# A minibinder against a putative enzyme related to lactoylglutathione lyase

The starting design was a 66-residue minibinder that laid its second and third helices against a helix and the adjoining strand of its target, a putative enzyme related to lactoylglutathione lyase. All structures and binding outcomes described here came from computation, not from measurement.

Target sequence: MKIIRRITVFDAADVERESSFWAGLLGGTVHRDDDWHSIVVDGEWIMGVQQAPNHVPPQWPDGPQQQQVHLDLHVDDLEAAGRRALEFGGRQLQSVRAPADNPDGDERFAVWASPAGHPFCFGSH

Starting binder: REELIRRFAADPEFFERFLDLVLANAEQPDDLELSLTHGGREFTVTLAEAYETSQAFAEYRARAAQ

Backbone model:
Amino acid sequence: MKIIRRITVFDAADVERESSFWAGLLGGTVHRDDDWHSIVVDGEWIMGVQQAPNHVPPQWPDGPQQQQVHLDLHVDDLEAAGRRALEFGGRQLQSVRAPADNPDGDERFAVWASPAGHPFCFGSH
Amino acid sequence: REELIRRFAADPEFFERFLDLVLANAEQPDDLELSLTHGGREFTVTLAEAYETSQAFAEYRARAAQ
């Protein structure tokens, strides 16, 4: 068996708002079908947003749904990434800090939410 | 709200100051009041309203780009 393509799909009640966020954040474009948007970055289809009309935004870190899966986006500048996320409609959930398992290292991360409420991380080294 | 979006569209430096203010207070309670001055007028919004305004401006720009 050969995997031809790997894409990450997010559920959202507002497909346009969610897809515009990810395309804006990643510097890509949106290809729109009715209840499905595809996000293309540098000619590669890497993400999708699927309409879920009854989607309930996750609560992080404490809520009735535990976080199951999230993106971890490694960036060269955490402050610039955060400003870009905010500019395209994201919300910061946790400010920049060192990982608990390596507090003395160079690694830093911050936690953000997409417009649909999906938690994700920016990380740096 | 609508006035802020109009001013952000007309003055990118004001939008940059808005982003700076929100980021500086990002972990504060949603009911924290933030103040901005533009063109001699003072704007006061809660942190929750600031995030809503940021999302609204992002949506405004996305529609303009279509």

Target Leu86 lay at the centre, surrounded by binder Leu19, Val22 and Leu23 from helix 2 and Tyr51 from helix 3. Salt bridges ringed this patch: binder Glu16 and Asp20 paired with target Arg83, while binder Glu27, Asp30, Glu59 and Arg61 paired with target Arg97, Arg91, Arg17 and Glu87, respectively. Each round edited the best binder so far, called the parent sequence, and was compared with it.

## The Leu86 patch and its charged rim

Round 1 made Glu27Asp + Tyr51Leu, and the predicted effect was strongly negative. In the binder's loop, Glu27 had touched target Gln94, hydrogen-bonded to Ser95 and paired with Arg97, while binder Tyr51 had rested on target Leu86 and Arg91. Both replacements were shorter, but the variant could not be placed reliably, and neither edit could be singled out.

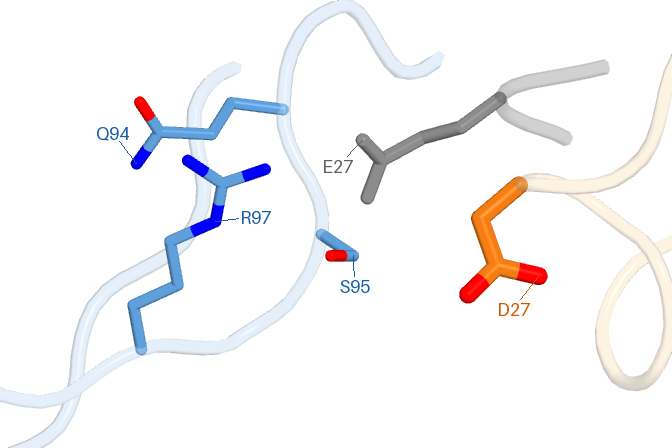
Glu27Asp beside target Gln94, Ser95 and Arg97, with the old side chain in gray, the new one in orange and target residues in blue. The close-ups each come from a single predicted structure, whose polar contacts are dashed; a bond that most other predictions lack is treated as absent in the text.

In round 2, Leu23Gly had a negative predicted effect. The leucine had nestled against target Arg83, Leu86 and Trp112, and no dependable binding mode emerged without it. Glycine probably left that hydrophobic surface uncovered and may also have loosened helix 2.

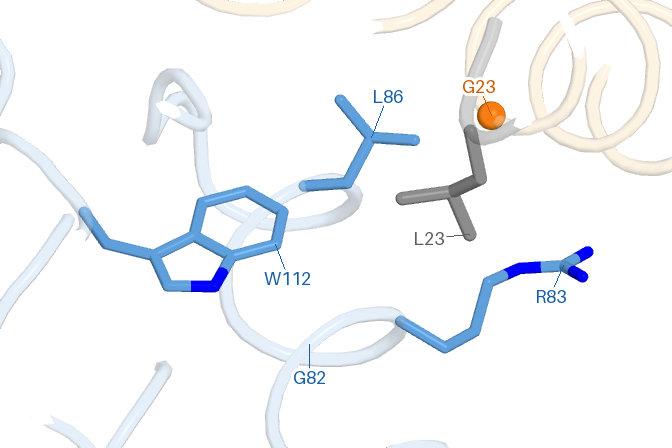
Leu23Gly with target Gly82, Arg83, Leu86 and Trp112.

Round 3 combined Glu16Leu + Gln66Asn, with a negative predicted effect. Binder Leu16 only grazed target Arg83, where glutamate had made a salt bridge. At the binder's tail, the shorter Asn66 lost a hydrogen bond to the target's own Glu16. Either loss could have mattered.

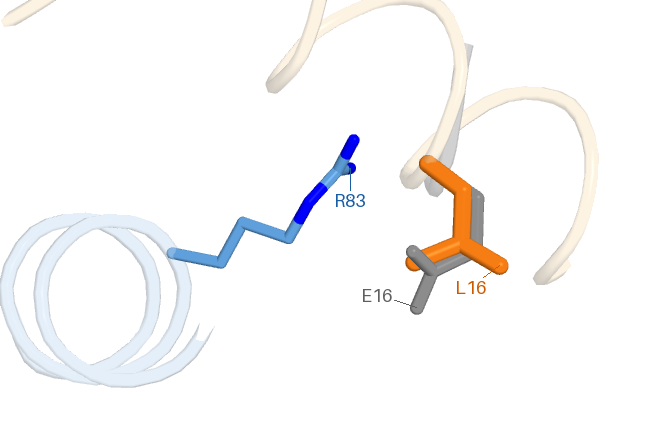
Glu16Leu next to target Arg83.

For Glu16Arg + Leu32Val in round 4, the predicted effect was neutral, and the edits were not kept. Binder Arg16 put a positive charge near target Arg83, while loop position 32 made no lasting contact in either form. This suggested that the salt bridge from position 16 was dispensable.

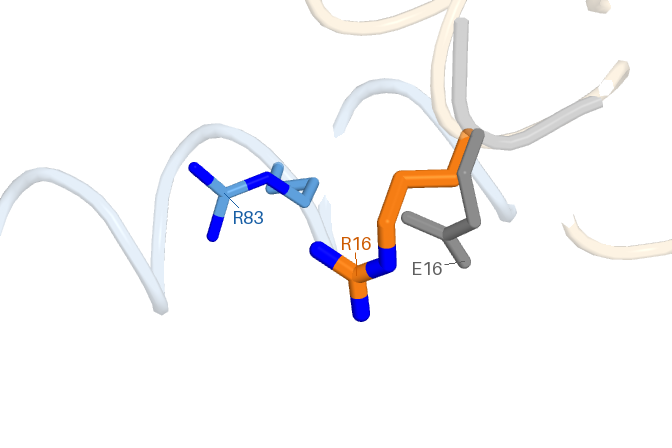
Glu16Arg next to target Arg83.

Round 5 introduced Arg61His + Gln66Trp; the predicted effect was negative. Arg61, on binder helix 3, had leaned on target Glu87 and paired with its charge, which a shorter, mostly neutral histidine would do poorly. The tail's hydrogen-bonding glutamine was replaced too, and the uncertain placement left the cause unresolved.

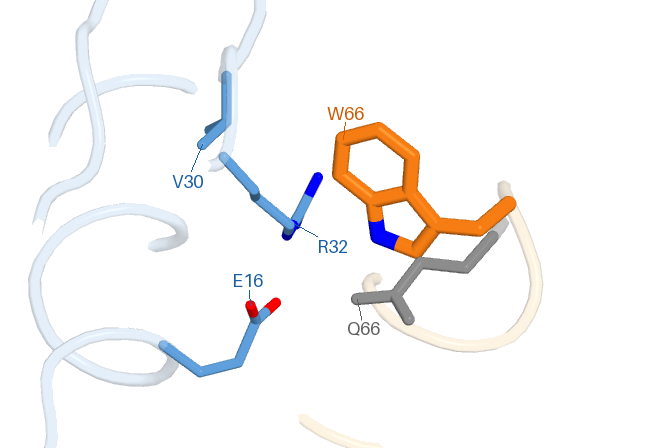
Gln66Trp with target Glu16, Val30 and Arg32.

Leu23Asp + Arg61His, in round 6, had a strongly negative predicted effect. No trustworthy complex was obtained. Burying a carboxylate where leucine had met target Leu86 and Trp112 would probably be costly, although the removal of binder Arg61 may have contributed.

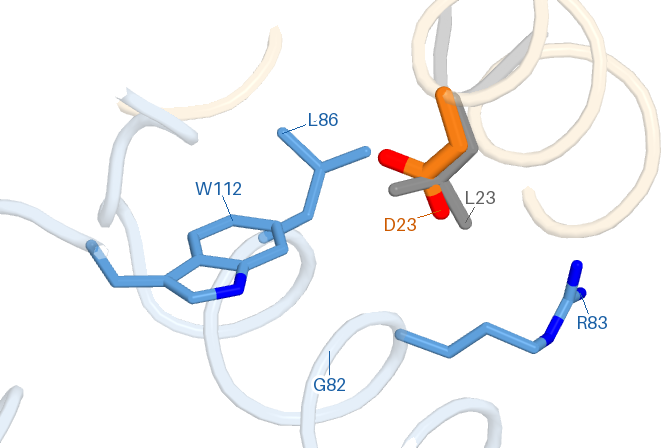
Leu23Asp laid onto the earlier design's pose, with target Gly82, Arg83, Leu86 and Trp112.

Round 7 tried Asp30Lys, and its predicted effect was negative. The loop aspartate had formed a salt bridge with Arg91 on the target's strand, whereas lysine found no stable partner. A positive side chain presumably had little reason to stay beside an arginine.

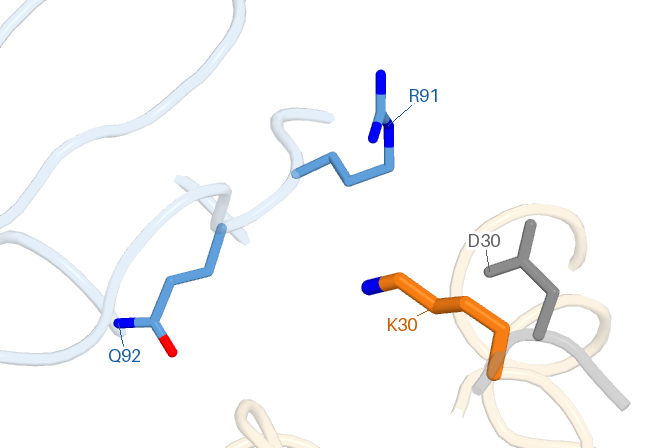
Asp30Lys near target Arg91 and Gln92.

In round 8, Arg61Met gave a negative predicted effect. Methionine offered a long side chain without the charge, and it kept neither the salt bridge nor the packing with target Glu87. Charge pairing therefore seemed to hold this contact together in the starting design.

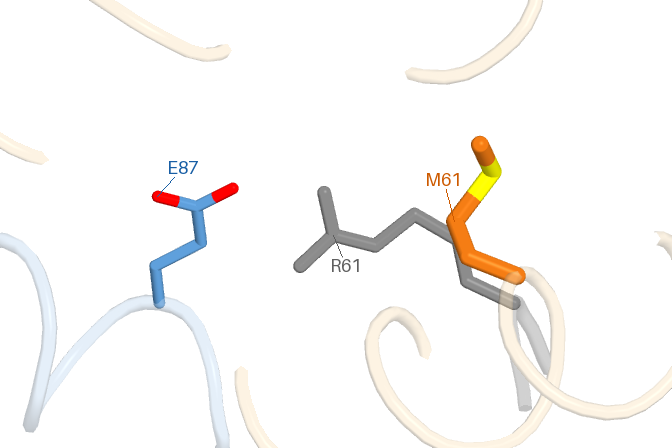
Arg61Met beside target Glu87.

## The Gly89 turn and the flanking helix and strand

Round 9 paired Glu27Gly + Ser54Gln, for a negative predicted effect. Ser54, on binder helix 3, had hydrogen-bonded to the backbone of target Leu86, and glutamine may have been too long for that spot. Glycine also removed the side chain that had reached target Gln94, Ser95 and Arg97. The variant's position was uncertain, and the two effects could not be separated.

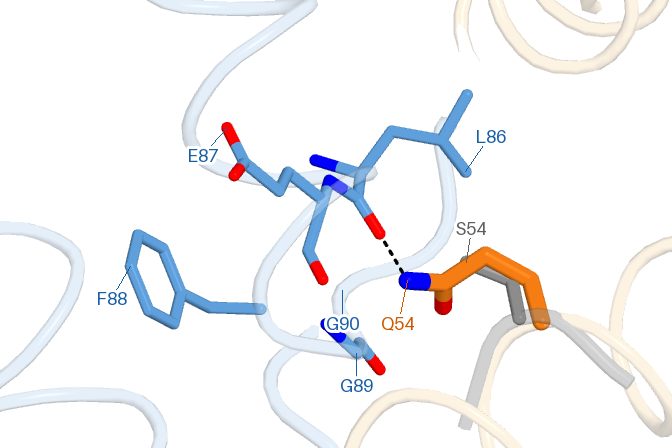
Ser54Gln with target Leu86, Glu87, Phe88, Gly89 and Gly90.

With Leu19Ile + Asp30Glu in round 10, the predicted effect was neutral, so the parent sequence stood. Binder Ile19 still touched target Arg83 and Leu86, though no longer Glu87. Binder Glu30 preserved the bridge to target Arg91, consistent with charge mattering more than length there.

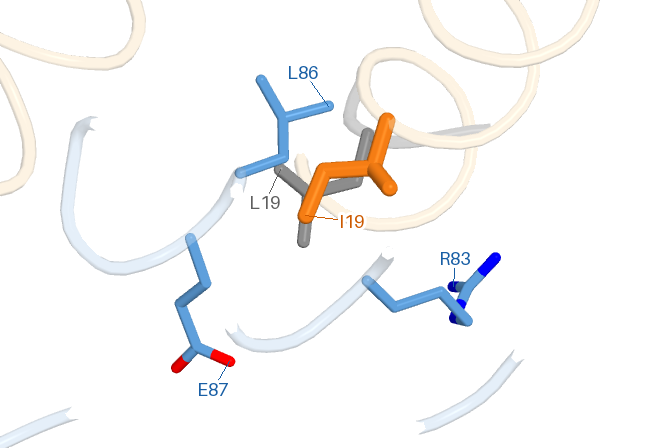
Leu19Ile against target Arg83, Leu86 and Glu87.

Round 11, Gln55Ile, had essentially no predicted effect and was not carried forward. This helix 3 position gave up a hydrogen bond to the backbone of target Gly89, stayed in contact with that residue and added packing against target Arg17. The loss and gain may have cancelled.

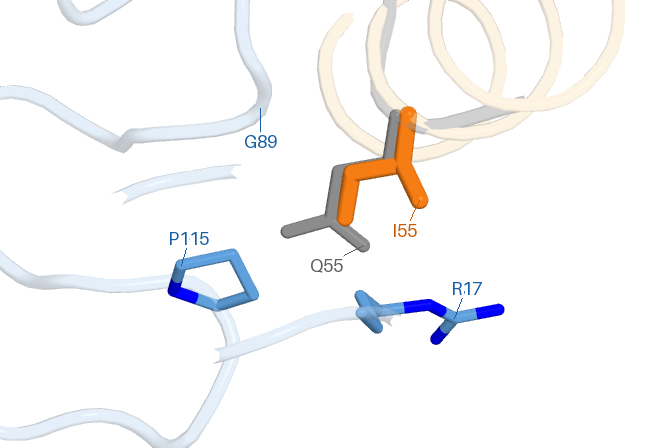
Gln55Ile with target Arg17, Gly89 and Pro115.

Round 12 made Leu23Phe + Ala26Gly, and the predicted effect was strongly negative. The variant had no well-defined placement. Phenylalanine may have been too bulky for the space by target Arg83, Leu86 and Trp112, while glycine removed the methyl group that had met target Gln92.

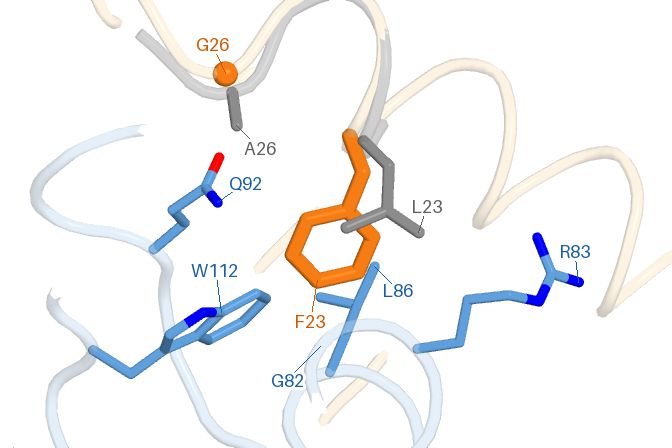
Leu23Phe + Ala26Gly laid onto the earlier design's pose, with target Gly82, Arg83, Leu86, Gln92 and Trp112.

Glu27Met + Glu59Pro followed in round 13, with a large negative predicted effect. The edits removed the acidic partners of target Arg97 and Arg17, and no reliable complex resulted. Proline could also have distorted binder helix 3, though it was not tested alone.

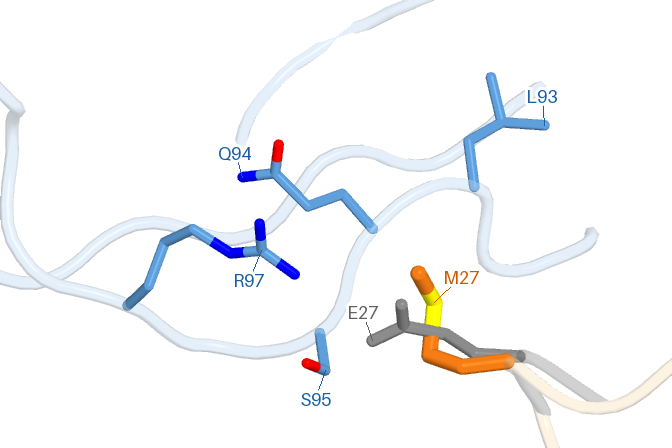
Glu27Met laid onto the earlier design's pose, with target Leu93, Gln94, Ser95 and Arg97.

## Binder helix 2 and the segment beyond it

In round 14, Phe15Tyr had a positive predicted effect and entered the parent sequence. Both rings, near the start of helix 2, lay against target Glu87. A hydroxyl may suit that polar edge, but no new hydrogen bond appeared, so the contacts did not explain the gain.

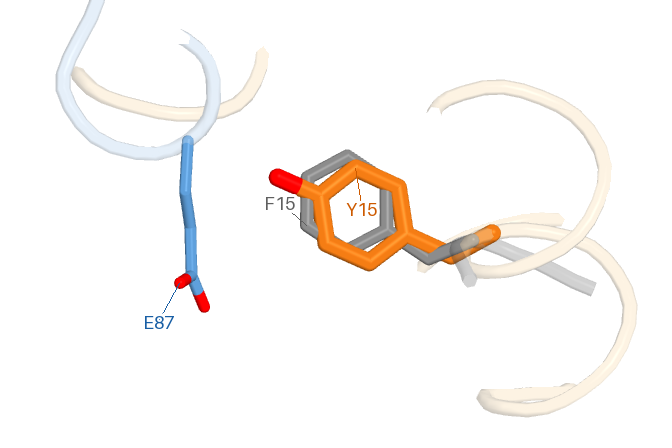
Phe15Tyr beside target Glu87.

Round 15 added Asp30Thr to the new parent sequence, and the predicted effect was negative. Uncharged threonine lost the bridge to target Arg91 and made no persistent contact. Together with the lysine and glutamate variants, this pointed to a need for negative charge.

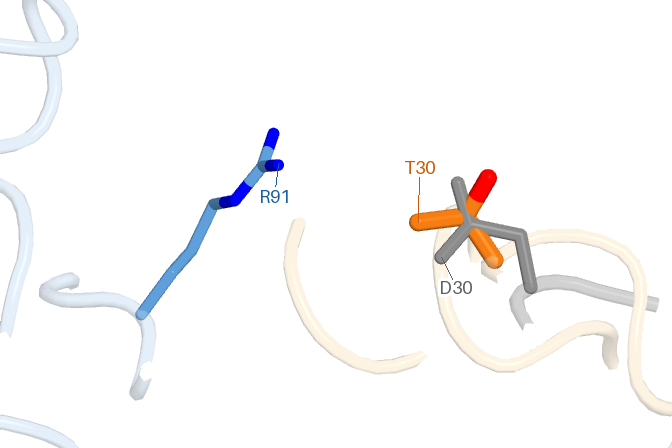
Asp30Thr near target Arg91.

For Leu23Phe + Tyr51Arg in round 16, the predicted effect was strongly negative. Both original residues had covered target Leu86, and the variant could not be positioned with confidence. Crowding at binder position 23 and repulsion between binder Arg51 and target Arg91 were both plausible causes.

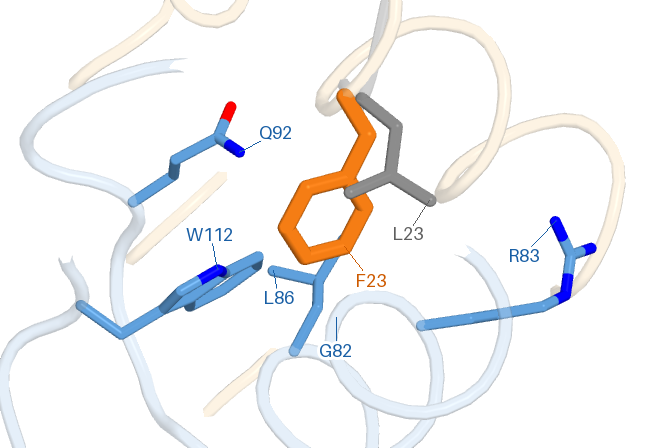
Leu23Phe laid onto the earlier design's pose, with target Gly82, Arg83, Leu86, Gln92 and Trp112.

Round 17 combined Val22Leu + Glu27Gly; the predicted effect was strongly positive, and both edits joined the parent sequence. Binder Leu22 sat against target Leu86, as valine had. Gly27 gave up the glutamate's contacts and only brushed target Gln92 and Leu93, while binder Ala26 gained contact with target Ser95. Elsewhere, a backbone hydrogen bond between binder Glu16 and target Arg83 disappeared, as did the packing of binder Leu19 on target Arg83 and of binder Gln55 on target Gly89.

The larger leucine may have filled the central patch better, and glycine may have let the loop settle differently, but neither edit was isolated. Glu27Gly had also appeared in round 9, so its partner edit or the surrounding sequence evidently mattered.

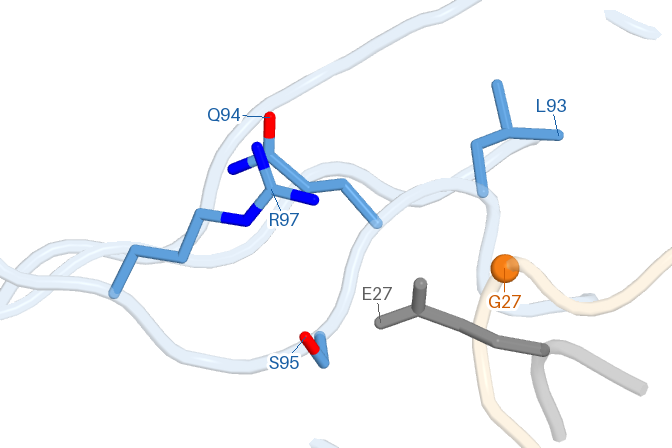
Glu27Gly with target Leu93, Gln94, Ser95 and Arg97.

Leu19Ile, alone in round 18, had a negative predicted effect. Isoleucine kept contact with target Leu86 and added Arg83, but binder Tyr15 came away from target Glu87. The same edit had been tolerated alongside Asp30Glu in round 10, so its branching near the backbone perhaps fitted less well between the new Tyr15 and Leu22.

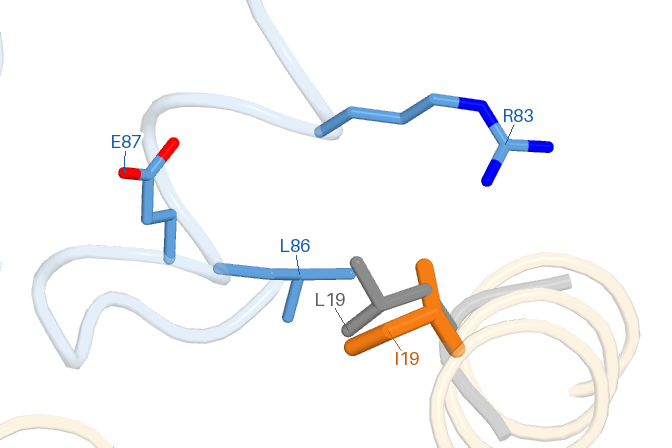
Leu19Ile with target Arg83, Leu86 and Glu87.

Round 19 tried Ser35Thr, whose predicted effect was neutral, leaving the parent sequence unchanged. Neither residue, on the binder's first strand, engaged the target steadily, which probably explained the indifference.

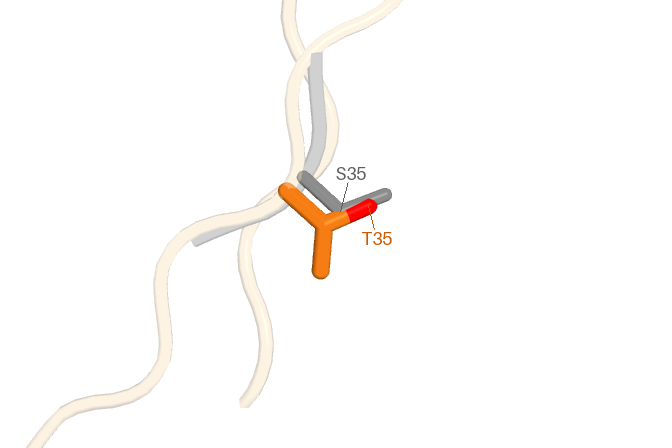
Ser35Thr, with no target residue near enough to be drawn.

## The interface as a whole

The best design came from round 17 and carried Phe15Tyr + Val22Leu + Glu27Gly. Relative to the start, their combined predicted effect was strongly positive, and the interface was modelled with confidence.

Final binder: REELIRRFAADPEFYERFLDLLLANAGQPDDLELSLTHGGREFTVTLAEAYETSQAFAEYRARAAQ

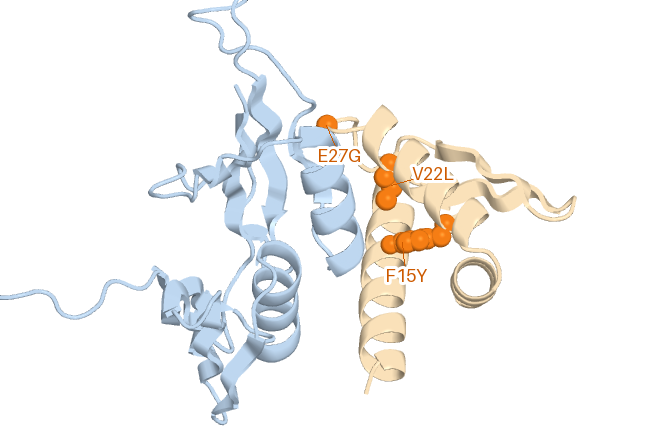
The final complex, with the target in pale blue, the binder in pale orange and side chains that differ from the start as orange spheres.

The predictions favored a close hydrophobic fit around target Leu86, supplied by binder leucines at 19, 22 and 23 and by Tyr51. Binder Leu23 also reached target Trp112, and Tyr51 ended up hydrogen-bonded to the backbone of target Gln92. At the rim, they favored tyrosine at binder position 15 against target Glu87 and an acid at 30 facing target Arg91. Glycine at 27 was favored together with Leu22.

The best design also kept small binder residues at Ala26, Ser54 and Ala58, and the acids Asp20 and Glu59 opposite target Arg83 and Arg17, although none was tested alone. Binder Arg61 was preferred to methionine in the starting design but was not among the final contacts. Positions 32, 35 and 55 tolerated the replacements tried, and position 16 tolerated arginine.

The predictions most directly disfavored glycine at binder position 23, lysine or threonine at 30, and isoleucine at 19 in the final setting. On the weaker evidence of paired edits, they also argued against a charged or aromatic residue at 23, leucine or arginine at 51, glutamine at 54, and proline within helix 3.